Side-chain changes in a nanobody modelled against a Deinococcus DUF1573 protein

The starting design is a 120-residue nanobody that sits mainly against the strands of a DUF1573 domain-containing protein from Deinococcus. All structures and binding effects described here come from computation rather than measurement.

The target sequence is: MTLPRLARLLPLLLGAALAAGPPTAQVDLHPTFAGAMLVGRVTAGTTNELTGVWSPQGRARLLKCQPRCTTVQTVPFSGVLQLGPETPYRVVVSGEFRPGQRLKLALRFTNMQVLNVGVVVHSP

The starting nanobody is: EVQLLESGGGEVQPGGSLRLSCAASGFTFSNYIMSWYRQAPGKQREWVSVIFEDGNTWYAESVKGRFTISRDNAKNTLYLQMSSLRAEDTAVYYCARHSFGSPKGNDPSWGQGTLVTVKP

Modelled complex:
């Protein structure tokens, strides 16, 4: 006697998507009067959060702007996070930055992932 | 309460070596970025070196090749091995713990500092 209930494919749902790679970023710093702002994009293969930024120079903050900006603890995104002067989430760094200056920033994501990013301070 | 206590400073001749230590307490040491800064008389505090949670290290250009940052997570201690010391390395050296978190920003927690004097 065969069982009529063969519609269970539960074990096949475990791995349809390819594993997402680590986050990557193509960003630079653009000077502002109070410091600099990250401009560019951050890419992850899955839903993620930018949870912090470290700079050797100045202090970084994560902002949500609607249109007034407030400091937030995380920046959620799925796939690609756009960062710039007109984006809803922004990253700013206080201090003095010279055009052409090179430095490395650390970006932290969900699950303690850290991405080291070389940046150049943009010339206006 | 975060506490950072630097030690190992002192007087040294040009070309000499010193090892600075920073004893940390009040937080899970292995989860934080740790760094050294220094402040010479009449100057602004400047970044020297950083060590990340994964052990990756970065150095200011002025100390690259002469200073080595390290950490011992079992002892909650940060180190700075300084060699080939020069007169311009004379400063108060500060240990710093950085937080990635907002809204407190990335304001570090600072130690009290330890003086390094390189005699002319």

Numbering is sequential along each chain and follows no antibody scheme. The binder surrounds target Trp54 with Ile33 of CDR1, framework Trp47, Val50, Phe52 and Trp58 of CDR2, and His98 and Phe100 of CDR3. Binder Glu53 forms a salt bridge with target Arg108. Each candidate is made from, and compared with, the best design so far, called the reference.

With V50E and N56L in CDR2, the binder's predicted hold on the target loosens greatly. Val50 rests on target Trp54 in the reference and Asn56 has no steady partner, but the candidate cannot be placed with confidence. Burying a carboxylate against the indole ring is a plausible cause, although the changes are not separated.

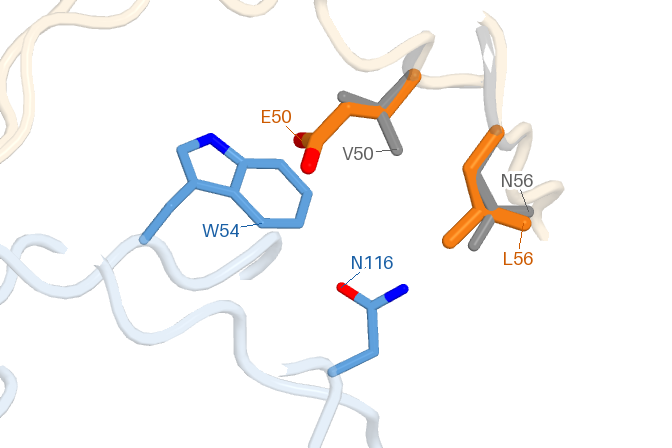
V50E and N56L overlaid on the reference pose, with old side chains gray, new ones orange, and target Trp54 and Asn116 blue. Here and below, any dashes link polar atoms that lie close in one sampled model; the description keeps to bonds found in a majority of the models.

Modelling suggests that, upon F100E in CDR3, the binder loses much of its affinity. Phe100 lies across target Gly52, Val53, Trp54, Ala106 and Arg108, whereas glutamate yields no reliable arrangement. Despite the nearby arginine, this patch apparently needs a broad nonpolar surface more than an opposite charge.

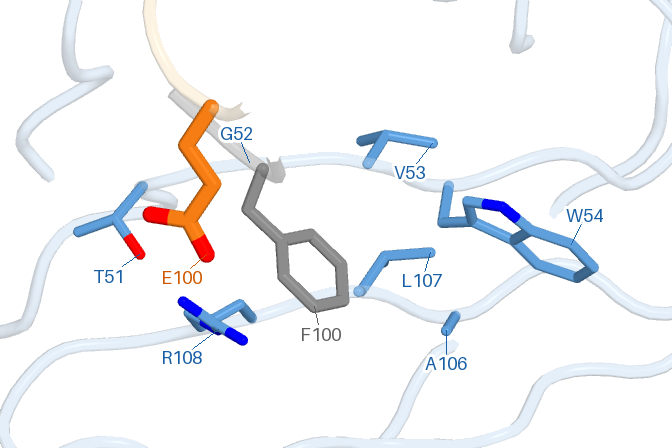
F100E overlaid on the reference pose, near target Val53, Trp54 and Arg108.

The paired changes I33S and N106L in the binder are predicted to weaken binding sharply. Ile33 covers part of target Trp54, while binder Asn106 only grazes target Arg59 and Ala60. The candidate has no dependable pose, perhaps because the small, polar serine leaves the tryptophan exposed.

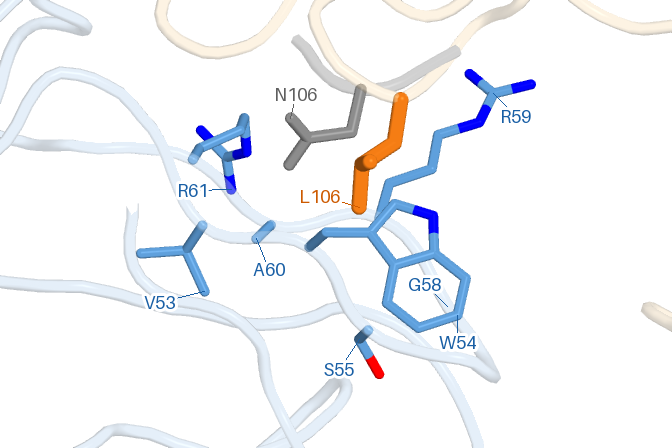
N106L beside target Ser55, Arg59 and Ala60.

The I33Y and W58E changes seem, in the model, to hurt badly. Both original residues touch target Trp54, and Trp58 also reaches target Lys104, Leu105 and Asn116. No convincing complex emerges, which could reflect crowding by tyrosine, the loss of a large aromatic face, or both.

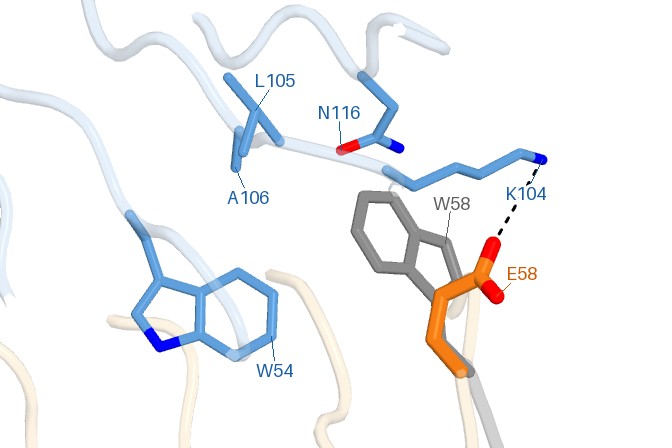
W58E near target Trp54, Lys104 and Asn116.

With G101S and S102P in CDR3, the computed hold tightens. Gly101 only brushes target Thr51, whereas Ser101 makes a backbone-to-backbone hydrogen bond with target Val53, and both rests on target Ala60 and hydrogen bonds to its backbone. Pro102 replaces glancing contacts with packing against target Gln73, although binder Pro103 leaves target Thr71. Both changes restrict backbone freedom and may steady the loop for these bonds. This candidate becomes the reference.

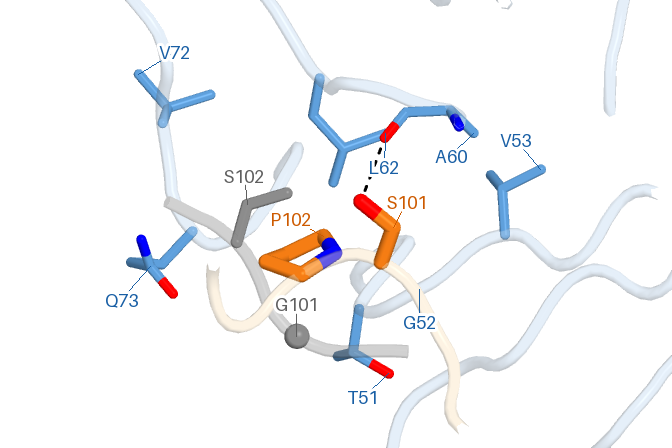
G101S and S102P with target Val53, Ala60 and Gln73.

Modelling suggests that, upon F100L and S101R, affinity falls steeply. The reference's ring packing around target Trp54 and its serine hydrogen bonds give way to an uncertain placement. Leucine offers less surface, and arginine may be too long for the space beside target Ala60.

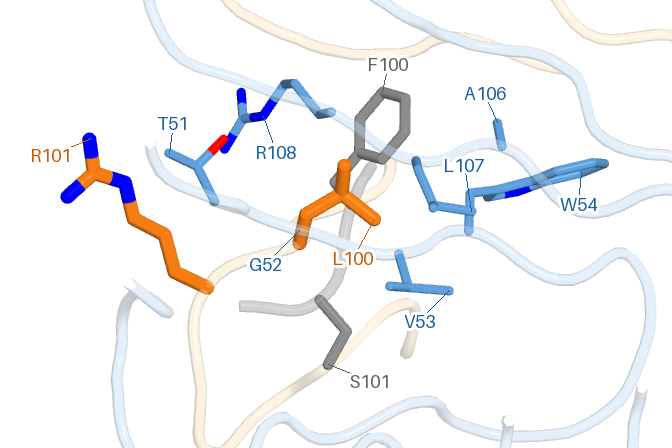
F100L and S101R near target Gly52, Val53 and Trp54.

The CDR3 changes F100L and P102S are expected to weaken binding severely. They remove the ring over target Trp54 and the proline against target Gln73, leaving no trustworthy pose. Leucine is shared with the preceding candidate and is therefore suspect, but it is not tested alone.

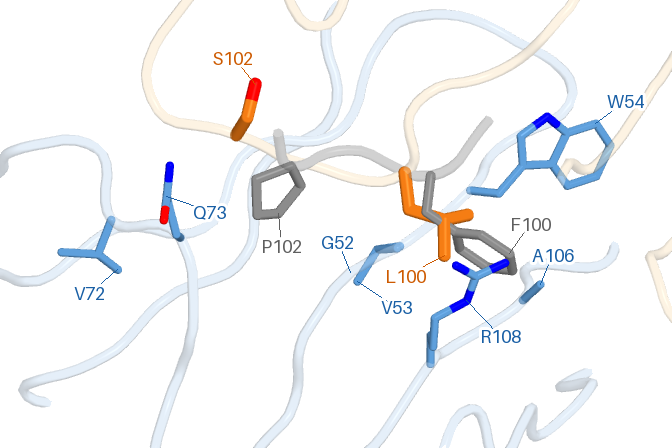
F100L and P102S with target Trp54, Gln73 and Arg108.

The W58F and F100M changes seem to hurt predicted binding greatly. In the reference, Trp58 lies against target Lys104, and the patch under Phe100 extends to target Val114. Both replacements are hydrophobic, yet the binder finds no clear seat, suggesting that size and shape matter at one or both sites.

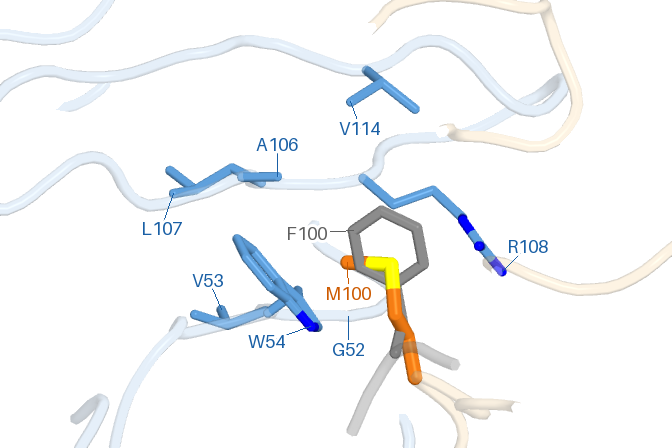
F100M among target Trp54, Ala106 and Val114.

With F100W, the modelled hold tightens. Tryptophan meets the same target residues as phenylalanine: Gly52, Val53, Trp54, Ala106, Arg108 and Val114. The gain belongs to this change alone, probably because the larger flat ring covers the patch more fully. Trp100 is carried forward.

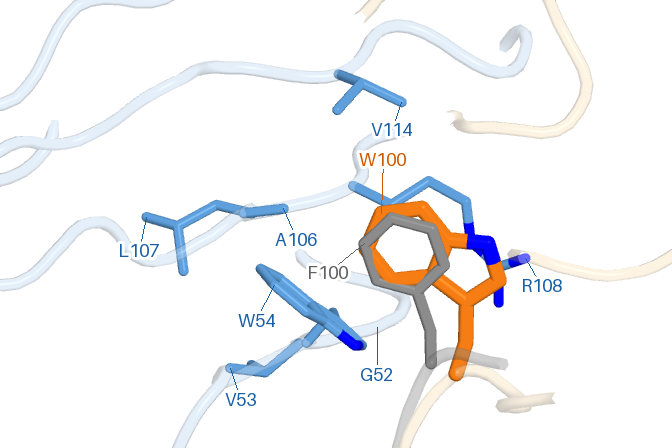
F100W with target Val53, Trp54, Arg108 and Val114.

Modelling suggests that, upon I33Y and W100Y, the binder suffers a large loss of affinity. Both original side chains press on target Trp54, and with two tyrosines the pose is unresolved. Tyr100 is smaller than tryptophan and adds a hydroxyl, but I33Y also figures in an earlier loss, so the cause remains ambiguous.

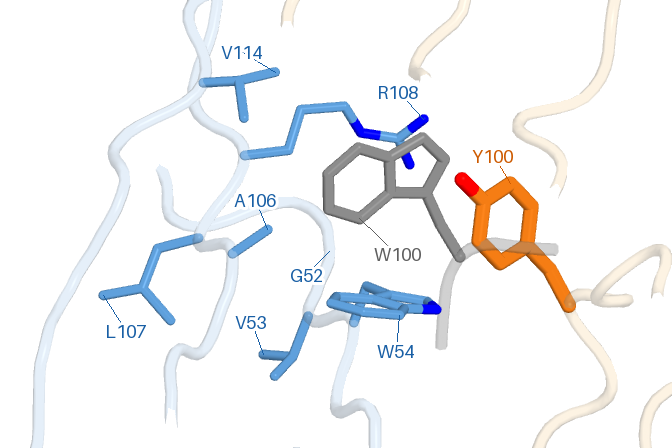
W100Y overlaid on the reference pose, near target Trp54, Ala106 and Arg108.

The CDR2 changes F52L and N56S are predicted to strengthen binding. Phe52 touches target Trp54 and Ala106, whereas Leu52 leans on target Val114; binder position 56 has no steady contact before or after. Elsewhere, binder Trp58 leaves target Leu105, while target Lys104 gains packing from binder Trp47, a hydrogen bond from the Tyr59 backbone and a salt bridge from Glu61. The smaller leucine may let this face settle toward the lysine, though serine could contribute. Both changes enter the reference.

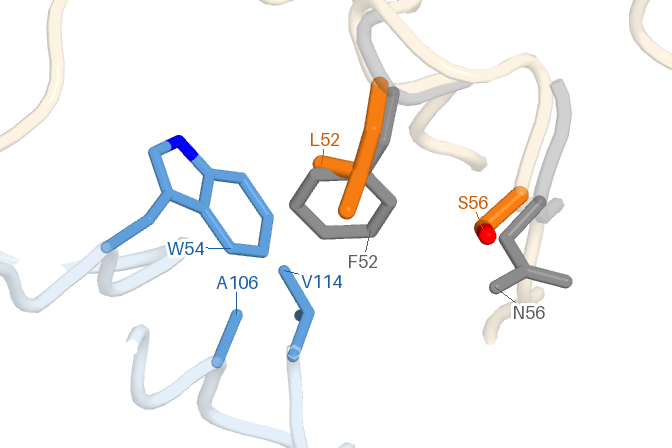
F52L and N56S with target Trp54, Ala106 and Val114.

The H98I and D107E changes in CDR3 seem to hurt computed binding severely. Ile98 still touches target Trp54 but cannot reproduce the histidine's hydrogen bond. Asp107 packs and forms a salt bridge with target Arg59, which the longer Glu107 only skims. Binder Tyr59 also loses its bond to target Lys104. Similar bulk and charge appear insufficient without the polar geometry.

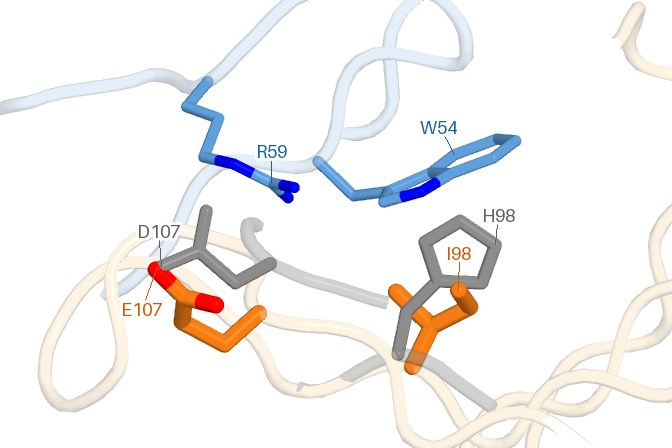
H98I and D107E beside target Trp54 and Arg59.

With N31D in CDR1, the predicted hold is essentially unchanged. Neither side chain steadily engages the target, which probably explains why the charge is tolerated. Binder Asn106 gains contact with target Arg59 without evident benefit, and the reference stands.

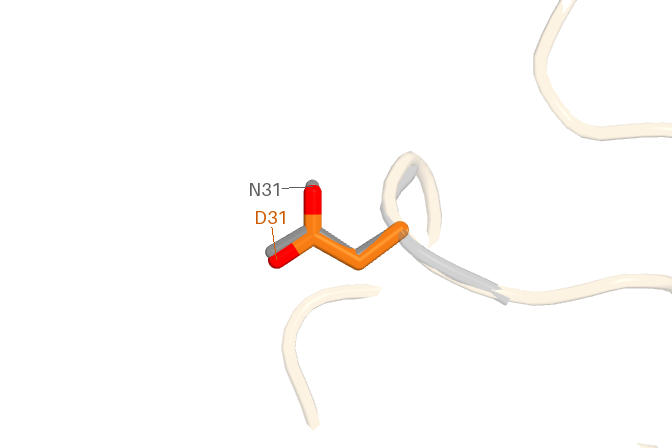
N31D, with no target residue near enough to draw.

Modelling suggests that, upon V50L, the binder loses affinity. Leucine meets target Trp54 as valine does, but binder Trp58 exchanges target Trp54 and Lys104 for Val114. The extra bulk may displace this neighbour, and Val50 stays.

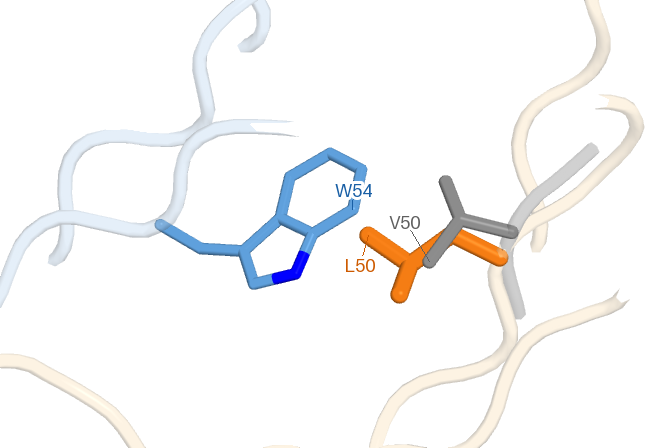
V50L against target Trp54.

The CDR3 changes P103Q and G105D leave predicted binding about as it is. Faint contacts of Pro103 with target Gln73 and of Gly105 with target Arg59 disappear, suggesting that they contribute little. Neither change is kept.

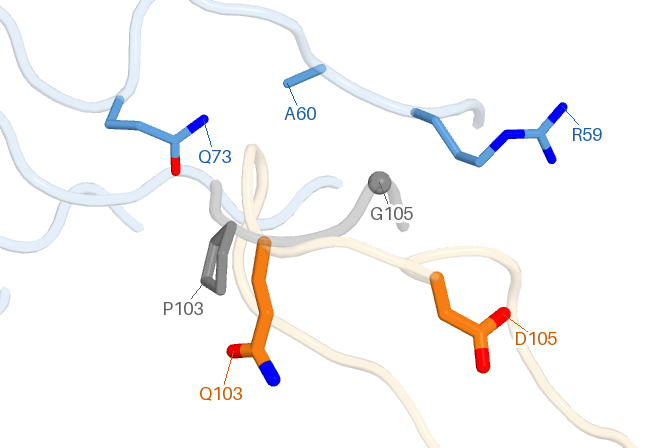
P103Q and G105D near target Arg59, Ala60 and Gln73.

The H98Y and P103E changes seem, by computation, to hurt greatly. Tyr98 keeps the packing against target Trp54 but loses the hydrogen bond, and the pose shifts. Glu103 turns a faint contact with target Gln73 into a hydrogen bond, and binder Glu53 regains its salt bridge with target Arg108. However, binder Trp47 and Tyr59 release target Lys104, and Ser101 loses its backbone bond to target Val53. The bulkier tyrosine may push the binder out of register.

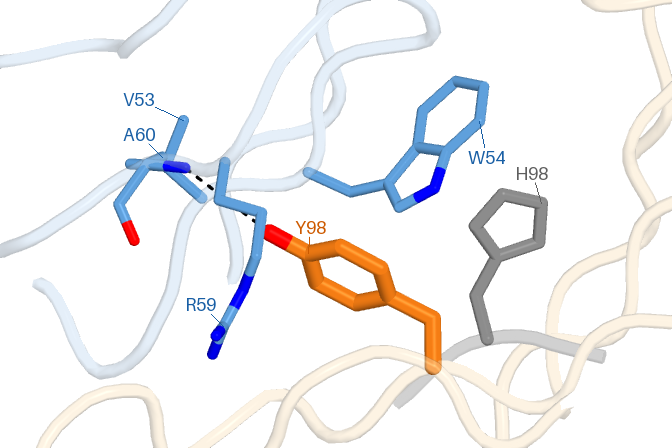
H98Y with target Val53, Trp54, Arg59 and Ala60.

The best design carries F52L, N56S, F100W, G101S and S102P. It is predicted to bind far better than the start, through a confidently modelled interface.

Its sequence is: EVQLLESGGGEVQPGGSLRLSCAASGFTFSNYIMSWYRQAPGKQREWVSVILEDGSTWYAESVKGRFTISRDNAKNTLYLQMSSLRAEDTAVYYCARHSWSPPKGNDPSWGQGTLVTVKP

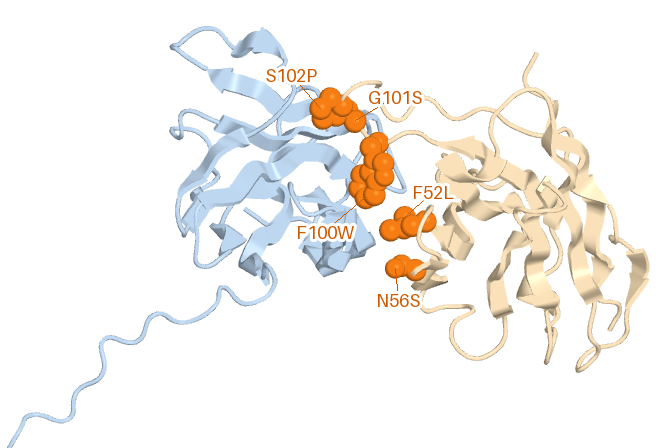
The final complex, with the target pale blue, the binder pale orange and side chains that differ from the start as orange spheres.

The predictions favor a binder that encloses target Trp54 with closely fitted nonpolar side chains, namely Ile33, Trp47, Val50 and Trp58, and a broad aromatic ring at position 100, where tryptophan does best among those tried. Around this core they favor precisely placed polar groups: His98 bonding to target Trp54, Ser101 to the backbone of target Val53 and Ala60, Asp107 to target Arg59, and Glu61 and the Tyr59 backbone to target Lys104. The benefits of binder Ser101 with Pro102, and of Leu52 with Ser56, are shown only as pairs.

Binder positions 31, 103 and 105 appear to tolerate some polar changes, without gain. The predictions disfavor an acid at position 100 and extra bulk at 50. Less certainly, because the evidence comes from paired changes, they also disfavor aliphatic residues at 100, charge at 50, and the tested replacements of Ile33, Trp58 and His98. New polar contacts at the rim are not expected to compensate for disturbing the central fit.